# Designing a Minibinder for a Haloacid Dehalogenase

The target is a haloacid dehalogenase from Brucellaceae.

Target sequence: MTFHSVWLRPARGDLQFLETIVRDLALRFDTPVFEPHATLIPDMERSAEELQPLILSLAMGRKPLDIRIEGITSTEAYFRSFYAALEKTPPLMDLKRDTIGISGMDDLASFVPHVSLAYGVPDTPEKHDEMKRLSVALSGRMLRFDRMVIVSSSNMTPIDQWIVKNEIYLAG

Starting binder: MDPLEELLEQLRNSGDPQARFMARILRFLAKTGHAEELSEAAERGSPEEIMALLRRHMADSSH

A model of the two together, with the target as the first chain:
């Protein structure tokens, strides 16, 4: 049994926009390219087959999520070294609350919704200059998340081996 | 050669995607305040200590 996470996937136009930024930052900082997303449930030791009906039920009756970028920030963590912080809207937090029964993780209070734009960028003046530029460009921008995806992933899985297994639309 | 740099070189040159990924993470950690801890573990020749530091750092982080 492998590890799987669940992501909120941006709608096509927003995804393409964010992918351009991820590729630019990857070139600029010599860091990996990856698909931009907002992680809803972190890596679980659960199969995609087990998760699929649970995530389908979770998505039932929910509309796409419109979520504002609050700013660009970083932590010392490899996967949180360059990210867009997202507004904790009521629909998003309600969705996250309902994931606890699936994941068994009591992580609502610690949930920091975000979209990473780069991974593993060391804390240099060049990083901070670029974070400032993107914060000006992106703060206040609305992102639409219209899908949940089940992804074969773990914190130790090479990023180019992360594989989307299932895609479930938030159709309303 | 510095034992940490020797380890990072071996991982980068292994041809194994997992090892290259680990090398990227370890370089990041060395540049973000963990260089001394990593160097000491490398000097002791302790792959277990390096893996424990790596796993601990990655467990506190979701992508």
């Amino acid at each position: 049994m492998t590890f799987h996470s669940v992501w909120l996937r941006p709608a096509r136009g927003d995804l393409q926009f964010l992918e351009t930024i991820v590729r630019d930052l990857a070139l600029r900082f010599d860091t990996p390219v990856f698909e931009p997303h907002a992680t809803l449930i972190p890596d679980m030791e659960r199969s995609a087959e087990e998760l699929q009906p649970l995530i389908l039920s979770l998505a039932m009756g929910r509309k796409p999520l419109d979520i504002r970028i609050e700013g660009i920030t970083s932590t010392e963590a490899y996967f949180r070294s360059f990210y867009a912080a997202l507004e904790k809207t009521p629909p998003l937090m309600d969705l996250k609350r309902d994931t606890i029964g699936i994941s068994g993780m009591d992580d609502l209070a610690s949930f920091v919704p975000h979209v990473s734009l780069a991974y593993g960028v060391p804390d240099t003046p060049e990083k901070h200059d670029e974070m400032k530029r993107l914060s000006v460009a992106l703060s206040g921008r609305m992102l639409r998340f219209d899908r949940m995806v089940i992804v074969s992933s773990s914190n130790m899985t090479p990023i180019d081996q992360w594989i989307v297994k299932n895609e479930i639309y938030l159709a309303g | 050669m510095d034992p940490l740099e020797e380890l990072l070189e071996q991982l980068r040159n292994s041809g194994d995607p997992q090892a290259r990924f680990m090398a990227r993470i370890l370089r990041f950690l060395a540049k973000t305040g963990h260089a001394e801890e990593l160097s000491e573990a490398a000097e002791r020749g302790s792959p277990e200590e390096i893996m424990a530091l790596l796993r601990r750092h990655m467990a506190d982080s979701s992508h």

Every structure and binding outcome here is a computational prediction, and none has been measured in an experiment.

## Round 1: P17I

Assuming the P17I variant were built, would it beat the starting design, our first incumbent, at binding the target?

Prediction: Probably not; they would be about even.

The binder's P17, in helix 2, only grazes the target's P158 and Q161. Isoleucine rests more fully against P158, while the binder's F21 loses contact with target Y78. The exchange brings no net gain, and proline stays.

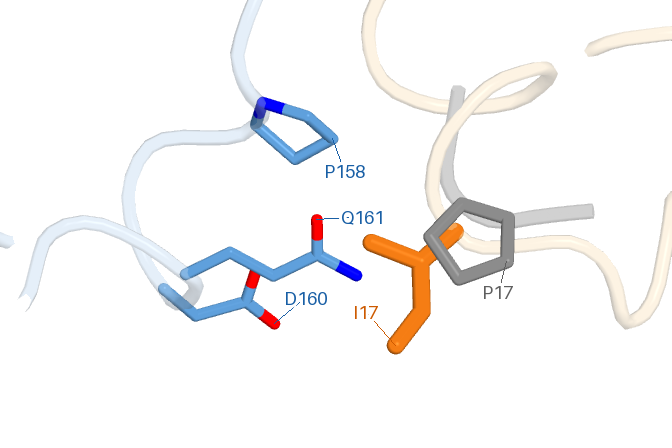
P17I beside target P158, D160 and Q161, with the old side chain in gray, the new one in orange and target residues in blue. Here and below, any dashes link polar atoms that lie close in one sampled model; the text goes by what most predictions agree on, which may be fewer bonds.

## Round 2: F21L/R24L

What is the binding verdict on F21L/R24L?

Prediction: Unfavorable, with weaker binding expected.

Both positions lie in the binder's helix 2. F21 spreads across target Y78 and the stretch from M156 to I159, of which leucine keeps only M156 and I159. R24 hydrogen-bonds to the target's D30 backbone and leans on P32, whereas leucine cannot make that bond and hardly reaches P32. Either loss could be responsible, and both mutations are dropped.

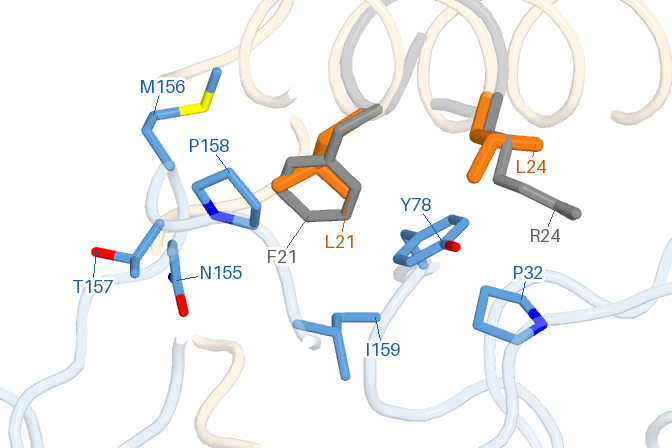
F21L/R24L with target P32, Y78 and N155 through I159.

## Round 3: R24Y/H63F

Does R24Y/H63F retain, exceed or fall short of the incumbent's binding?

Prediction: It roughly retains it.

Tyrosine at binder position 24 gives up the bond to the target's D30 backbone but lies against T31 and P32, and the binder's R27 now bonds to D30 instead. At the tip of the binder's C-terminal tail, phenylalanine loses H63's hydrogen bonds to target H37 and D43 while adding contact with S153 and S154. Gains and losses may cancel, and the incumbent stands.

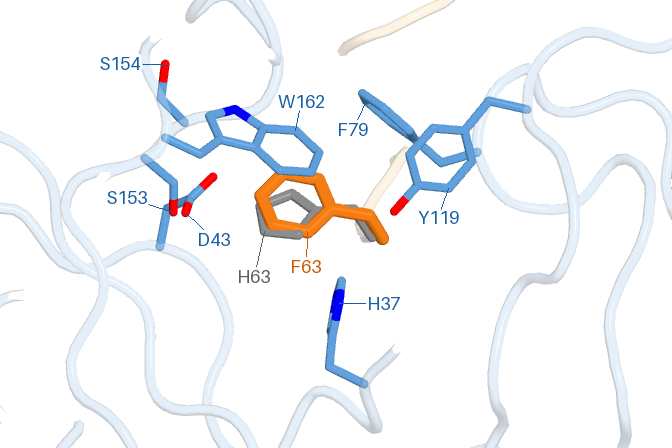
H63F among target H37, D43, F79, Y119, S153, S154 and W162.

## Round 4: F21R

Would F21R make the binder better?

Prediction: Probably not; it looks far worse.

Arginine bonds to the target's T157 backbone and still meets P158, but abandons Y78, M156 and I159. The binder's Q18 also loses its hydrogen bond to the target's M156 backbone. A flexible, charged side chain is plausibly a poor match for this largely nonpolar patch, and F21 stays.

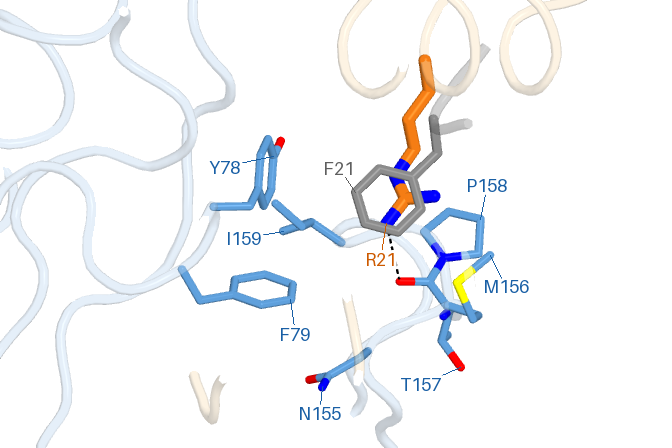
F21R with target Y78, F79 and N155 through I159.

## Round 5: F21Q

If F21Q went into the binder, would the complex be more or less stable?

Prediction: Less stable.

Glutamine hydrogen-bonds to target Y78 and keeps P158 and I159, but no longer covers M156 or T157. Again the binder's Q18 loses its bond to the target backbone. Since glutamine is neutral, charge cannot be the whole difficulty at this position. The mutation is set aside.

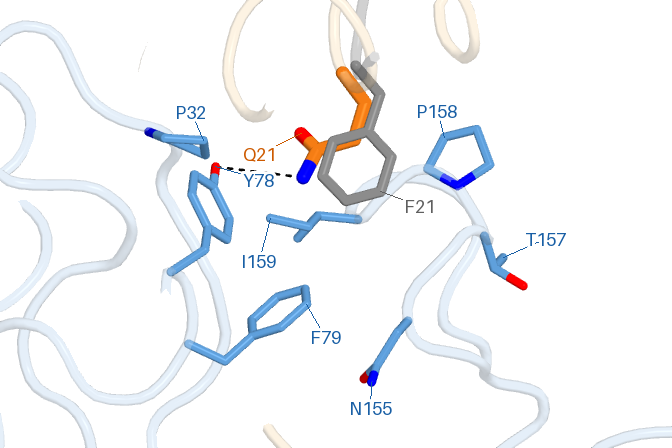
F21Q near target Y78, F79, T157, P158 and I159.

## Round 6: P17A

Assuming the P17A variant were built, would it outdo the incumbent?

Prediction: Probably not; the two should bind about equally.

Alanine settles against target P158, as isoleucine does in round 1, and nothing else shifts. With proline, isoleucine and alanine all faring alike, binder position 17 appears peripheral. The incumbent is unchanged.

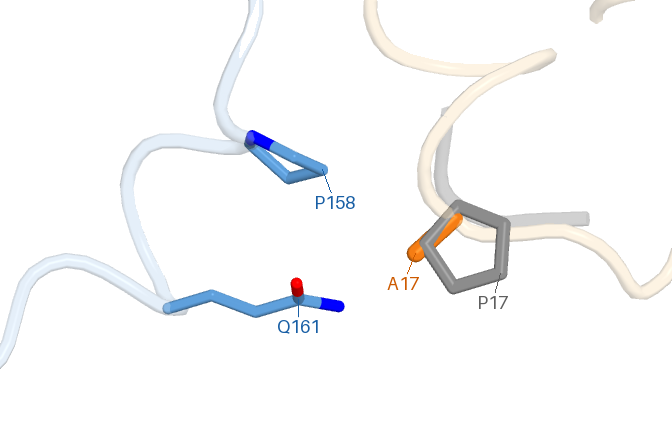
P17A beside target P158 and Q161.

## Round 7: A59R

What is the verdict on A59R?

Prediction: Indifferent, with no real change in binding.

The binder's A59, in helix 4, only brushes target N155, and arginine does no more. A longer side chain offers little unless it finds a partner, so alanine remains.

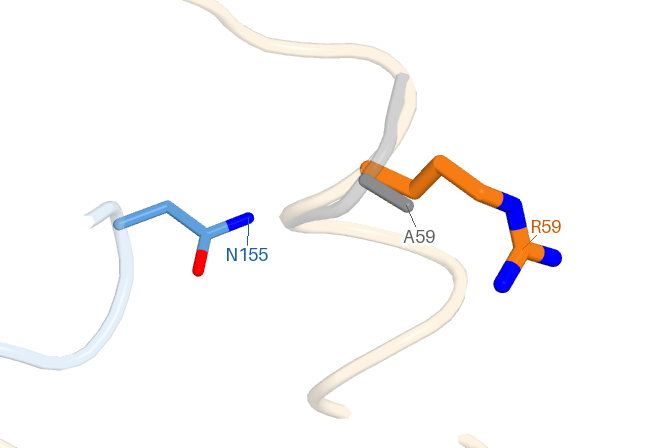
A59R beside target N155.

## Round 8: F21V

Does the F21V variant match, exceed or fall short of the incumbent's binding?

Prediction: It falls far short.

Valine touches target M156 and P158 but misses Y78, T157 and I159. The binder's Q18 loses its hold on both M156 and P158, and new contacts from binder M22 and H63 do not compensate. Being nonpolar is evidently not enough. Valine's short, branched shape, which also suits helices poorly, may be the trouble. F21 is kept.

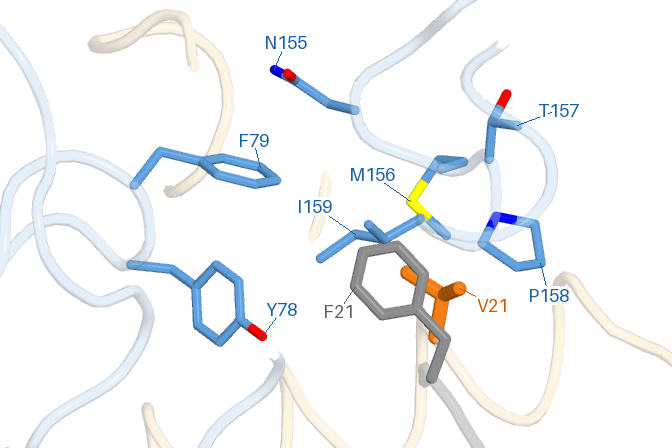
F21V with target Y78, F79 and N155 through I159.

## Round 9: F21Y/R24V

Would F21Y/R24V improve the binder?

Prediction: Probably not; it looks worse.

Tyrosine preserves the ring's contacts from target M156 to I159 and bonds to the N155 backbone, though it leaves Y78. Valine at binder position 24 loses both the bond to target D30 and the contact with P32. That loss is a tempting explanation, but neither mutation is tested alone, and neither is carried forward.

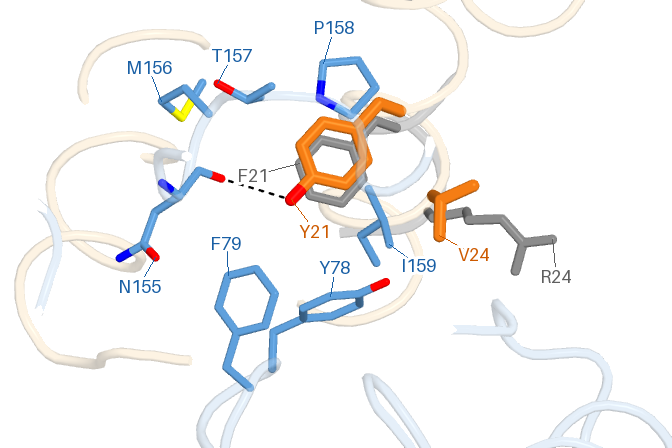
F21Y/R24V with target Y78, F79 and N155 through I159.

## Round 10: I25S

With I25S in the binder, would the complex be more or less stable?

Prediction: Much less stable.

The binder's I25, in helix 2, sits against target Y78, which the small, polar serine scarcely reaches. Binder F21 and F28 also lose touch with target T157 and E76, respectively. A new salt bridge from binder R24 to target D30 does not rescue the design, suggesting that nonpolar cover for Y78 matters more. I25 stays.

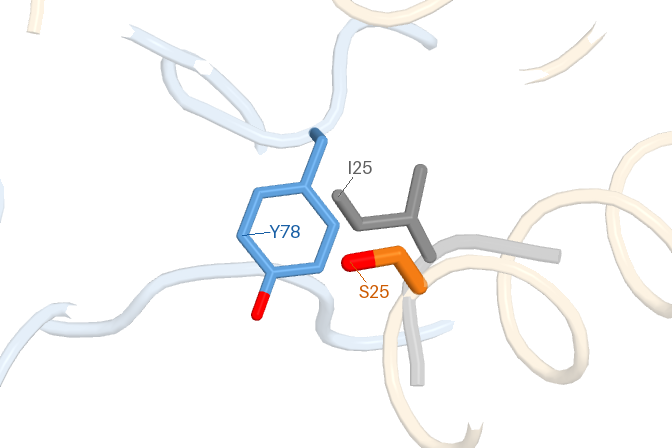
I25S beside target Y78.

## Round 11: S61D/S62H

Assuming the S61D/S62H variant were built, would it bind better than the incumbent?

Prediction: Most likely, yes.

In the binder's tail, S61 hydrogen-bonds to the target's F79 backbone and, through its own backbone, to N155. Aspartate keeps these bonds, adds another to the Y78 backbone and nestles against A77, Y78 and F79. A carboxylate is well suited to accepting bonds from neighboring backbone NH groups, which may explain the gain.

Meanwhile, histidine at binder position 62 trades serine's bond to target R80 for contact with P42. The credit cannot be divided, and both mutations enter the new incumbent.

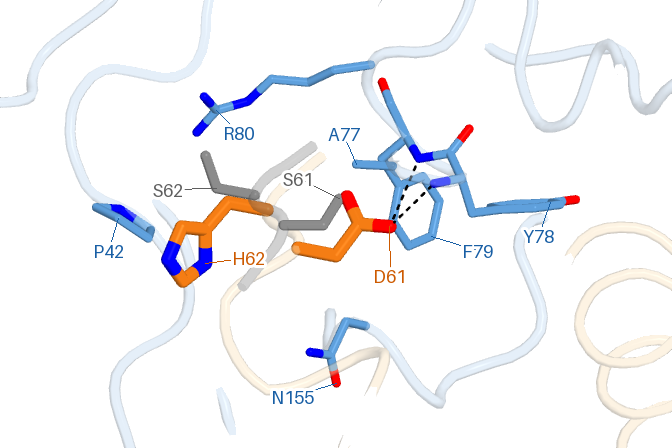
S61D/S62H with target P42, A77 through R80 and N155.

## Round 12: Q18I/F28M

What is the binding verdict on Q18I/F28M?

Prediction: Strongly unfavorable, with much weaker binding expected.

In the incumbent's helix 2, Q18 bonds to the target's M156 backbone and touches P158. The binder's F28 lies between the target's E76 to S81 segment and its G120 to P122 loop. The variant cannot be placed reliably on the target, so there are no new contacts to read. Losing either the amide or the bridging ring could be costly, and the pair is discarded.

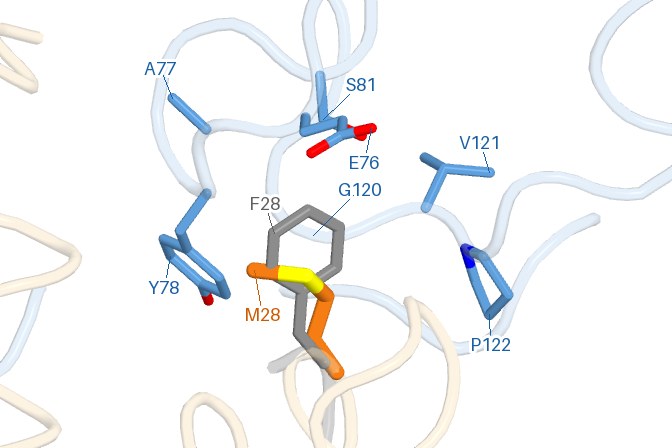
F28M with target E76, A77, Y78, S81 and G120 through P122.

## Round 13: M58I

Does M58I retain, exceed or fall short of the incumbent's binding?

Prediction: It retains it, more or less.

The binder's M58, in helix 4, contacts target Y78, F79 and M156. Isoleucine exchanges Y78 for N155, keeps the others and preserves the hydrogen bond from its own backbone to N155. Another sizable nonpolar residue seems to serve equally well, and methionine stays.

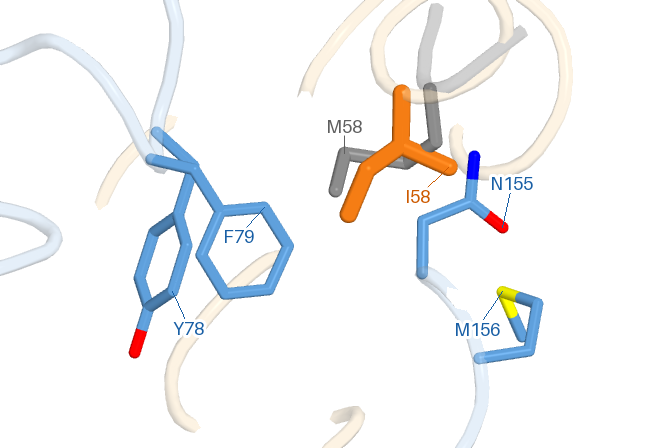
M58I among target Y78, F79, N155 and M156.

## Round 14: M58S/H63M

Would M58S/H63M make a better binder?

Prediction: Probably not; it looks far worse.

Serine at binder position 58 merely skims target F79 and N155, and the binder's L54 parts from target M156. Methionine at 63 keeps target F79 and W162 and adds S154, but loses W7 and the hydrogen bonds to H37, T39, D43 and S153. Nonpolar and polar contacts vanish together, so the blame cannot be assigned. The incumbent holds.

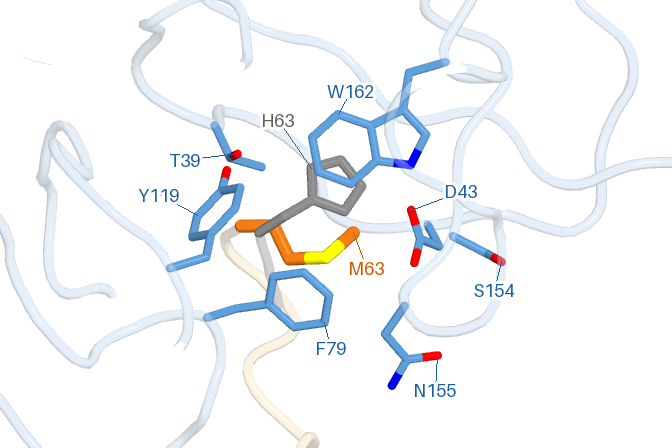
H63M among target T39, D43, F79, S154 and W162.

## Round 15: F21K/H63Y

If F21K/H63Y went into the binder, would the complex gain or lose stability?

Prediction: It would lose stability.

Lysine bonds to the target backbone at N155 and T157 but gives up P158 and I159. Tyrosine keeps histidine's hydrogen bonds and extends to target Y119, S154 and N155, while the binder's D61 gains a salt bridge with target R80. The cost may lie with lysine, as round 4 would suggest, but this pairing cannot prove it. Neither mutation is kept.

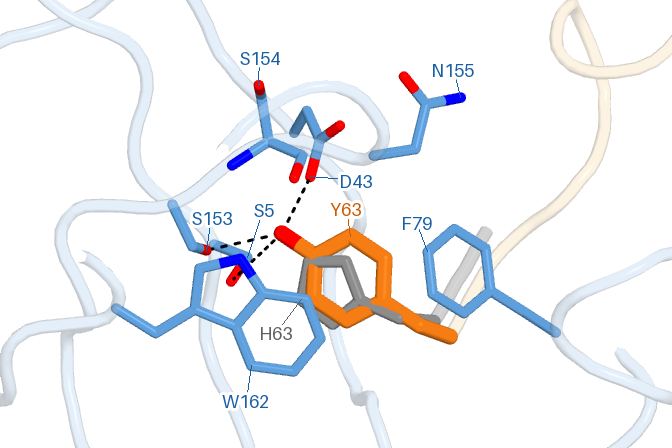
H63Y among target D43, F79, S153 through N155 and W162.

## Round 16: H63P

Assuming the H63P variant were built, would it beat the incumbent at binding?

Prediction: Most likely, yes.

Proline keeps the backbone hydrogen bond to target T39 and fits against F79, S154, N155 and W162. It gives up W7 and the bonds to H37, D43 and S153, but the binder's neighboring H62 now bonds to target D43. Proline also restricts the backbone, which may lower the cost of ordering the tail. Here a single mutation earns the credit, and it joins the incumbent.

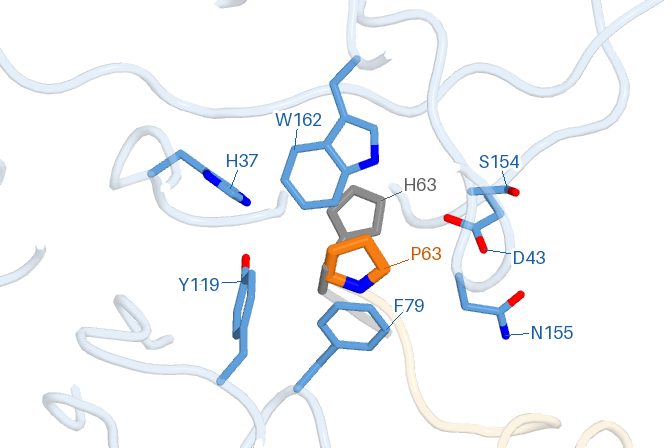
H63P among target H37, D43, F79, S154, N155 and W162.

## Round 17: L54V

What is the verdict on L54V?

Prediction: Indifferent; binding should hardly change.

The binder's L54, in helix 4, rests on target M156, and the shorter valine still reaches it. Binder F28 loses contact with target P122 at no evident cost. Either nonpolar side chain seems adequate, and leucine remains.

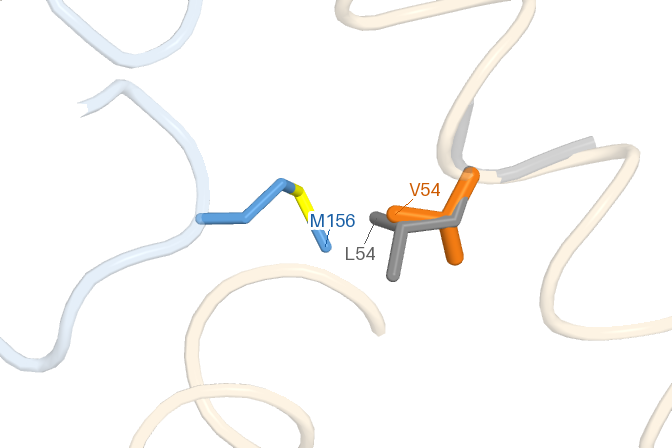
L54V beside target M156.

## Round 18: F21N/D60N

Does F21N/D60N match, exceed or fall short of the incumbent's binding?

Prediction: It roughly matches it.

The binder's F21 now covers target F79 and N155 through P158. Asparagine keeps only P158 and hydrogen-bonds to the M156 backbone. In the tail, D60N loses a backbone bond to target R80. Given the earlier setbacks at position 21, the contacts do not readily explain this tie, though the new bond or the revised tail might compensate. The incumbent stands.

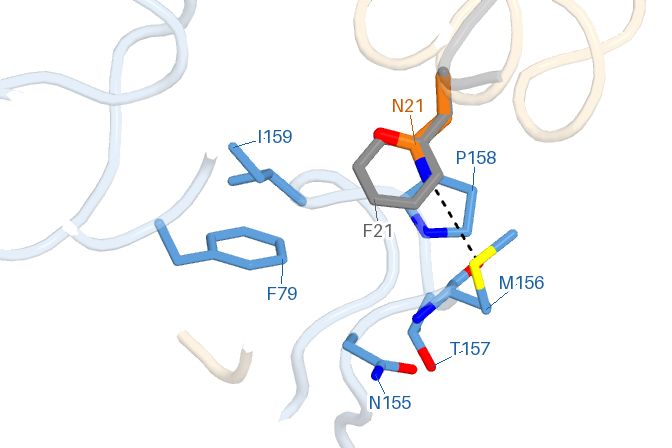
F21N with target F79 and N155 through I159.

## What does this target want from a binder?

The best design overall carries S61D/S62H/H63P. It is predicted to bind better than the starting design, and its interface is modelled with confidence.

Final binder: MDPLEELLEQLRNSGDPQARFMARILRFLAKTGHAEELSEAAERGSPEEIMALLRRHMADDHP

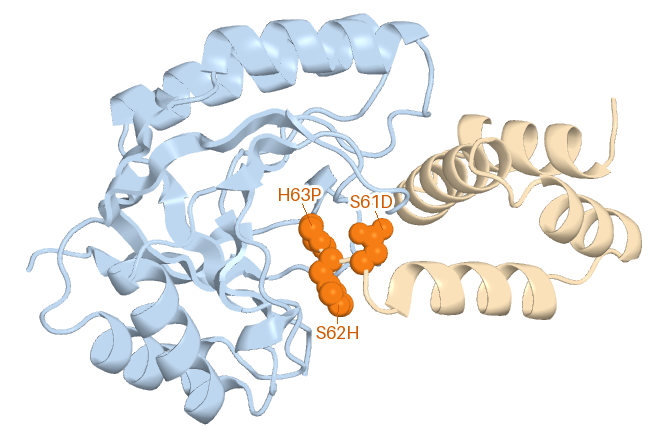
The final complex, with the target in pale blue, the binder in pale orange and the side chains changed from the start as orange spheres.

Along the binder's helix 2, the predictions favor nonpolar bulk at I25 against target Y78, and phenylalanine at 21 against the target loop around M156 and P158. Nothing tried at 21 improves on that ring, and only asparagine, alongside D60N in the revised design, draws level. The best design also keeps the amide of Q18, the ring of F28 and a side chain at 24 long enough to reach target P32, although these are tested only in paired mutations.

In helix 4, the predictions accept leucine or valine at 54 and methionine or isoleucine at 58, near target M156 and F79. The predicted gains all come from the binder's tail: D61 bonding to the backbone of target Y78 and F79, introduced together with H62 beside target P42 and D43, and then P63 against target F79 and W162.

The predictions disfavor arginine, glutamine or valine at binder position 21 and serine at 25, as well as the pairs F21L/R24L, F21Y/R24V, F21K/H63Y, Q18I/F28M and M58S/H63M. The mutations tried at 17 and 59 make little difference. Overall, they favor preserving the helices' nonpolar face while fitting the tail to the target's loops.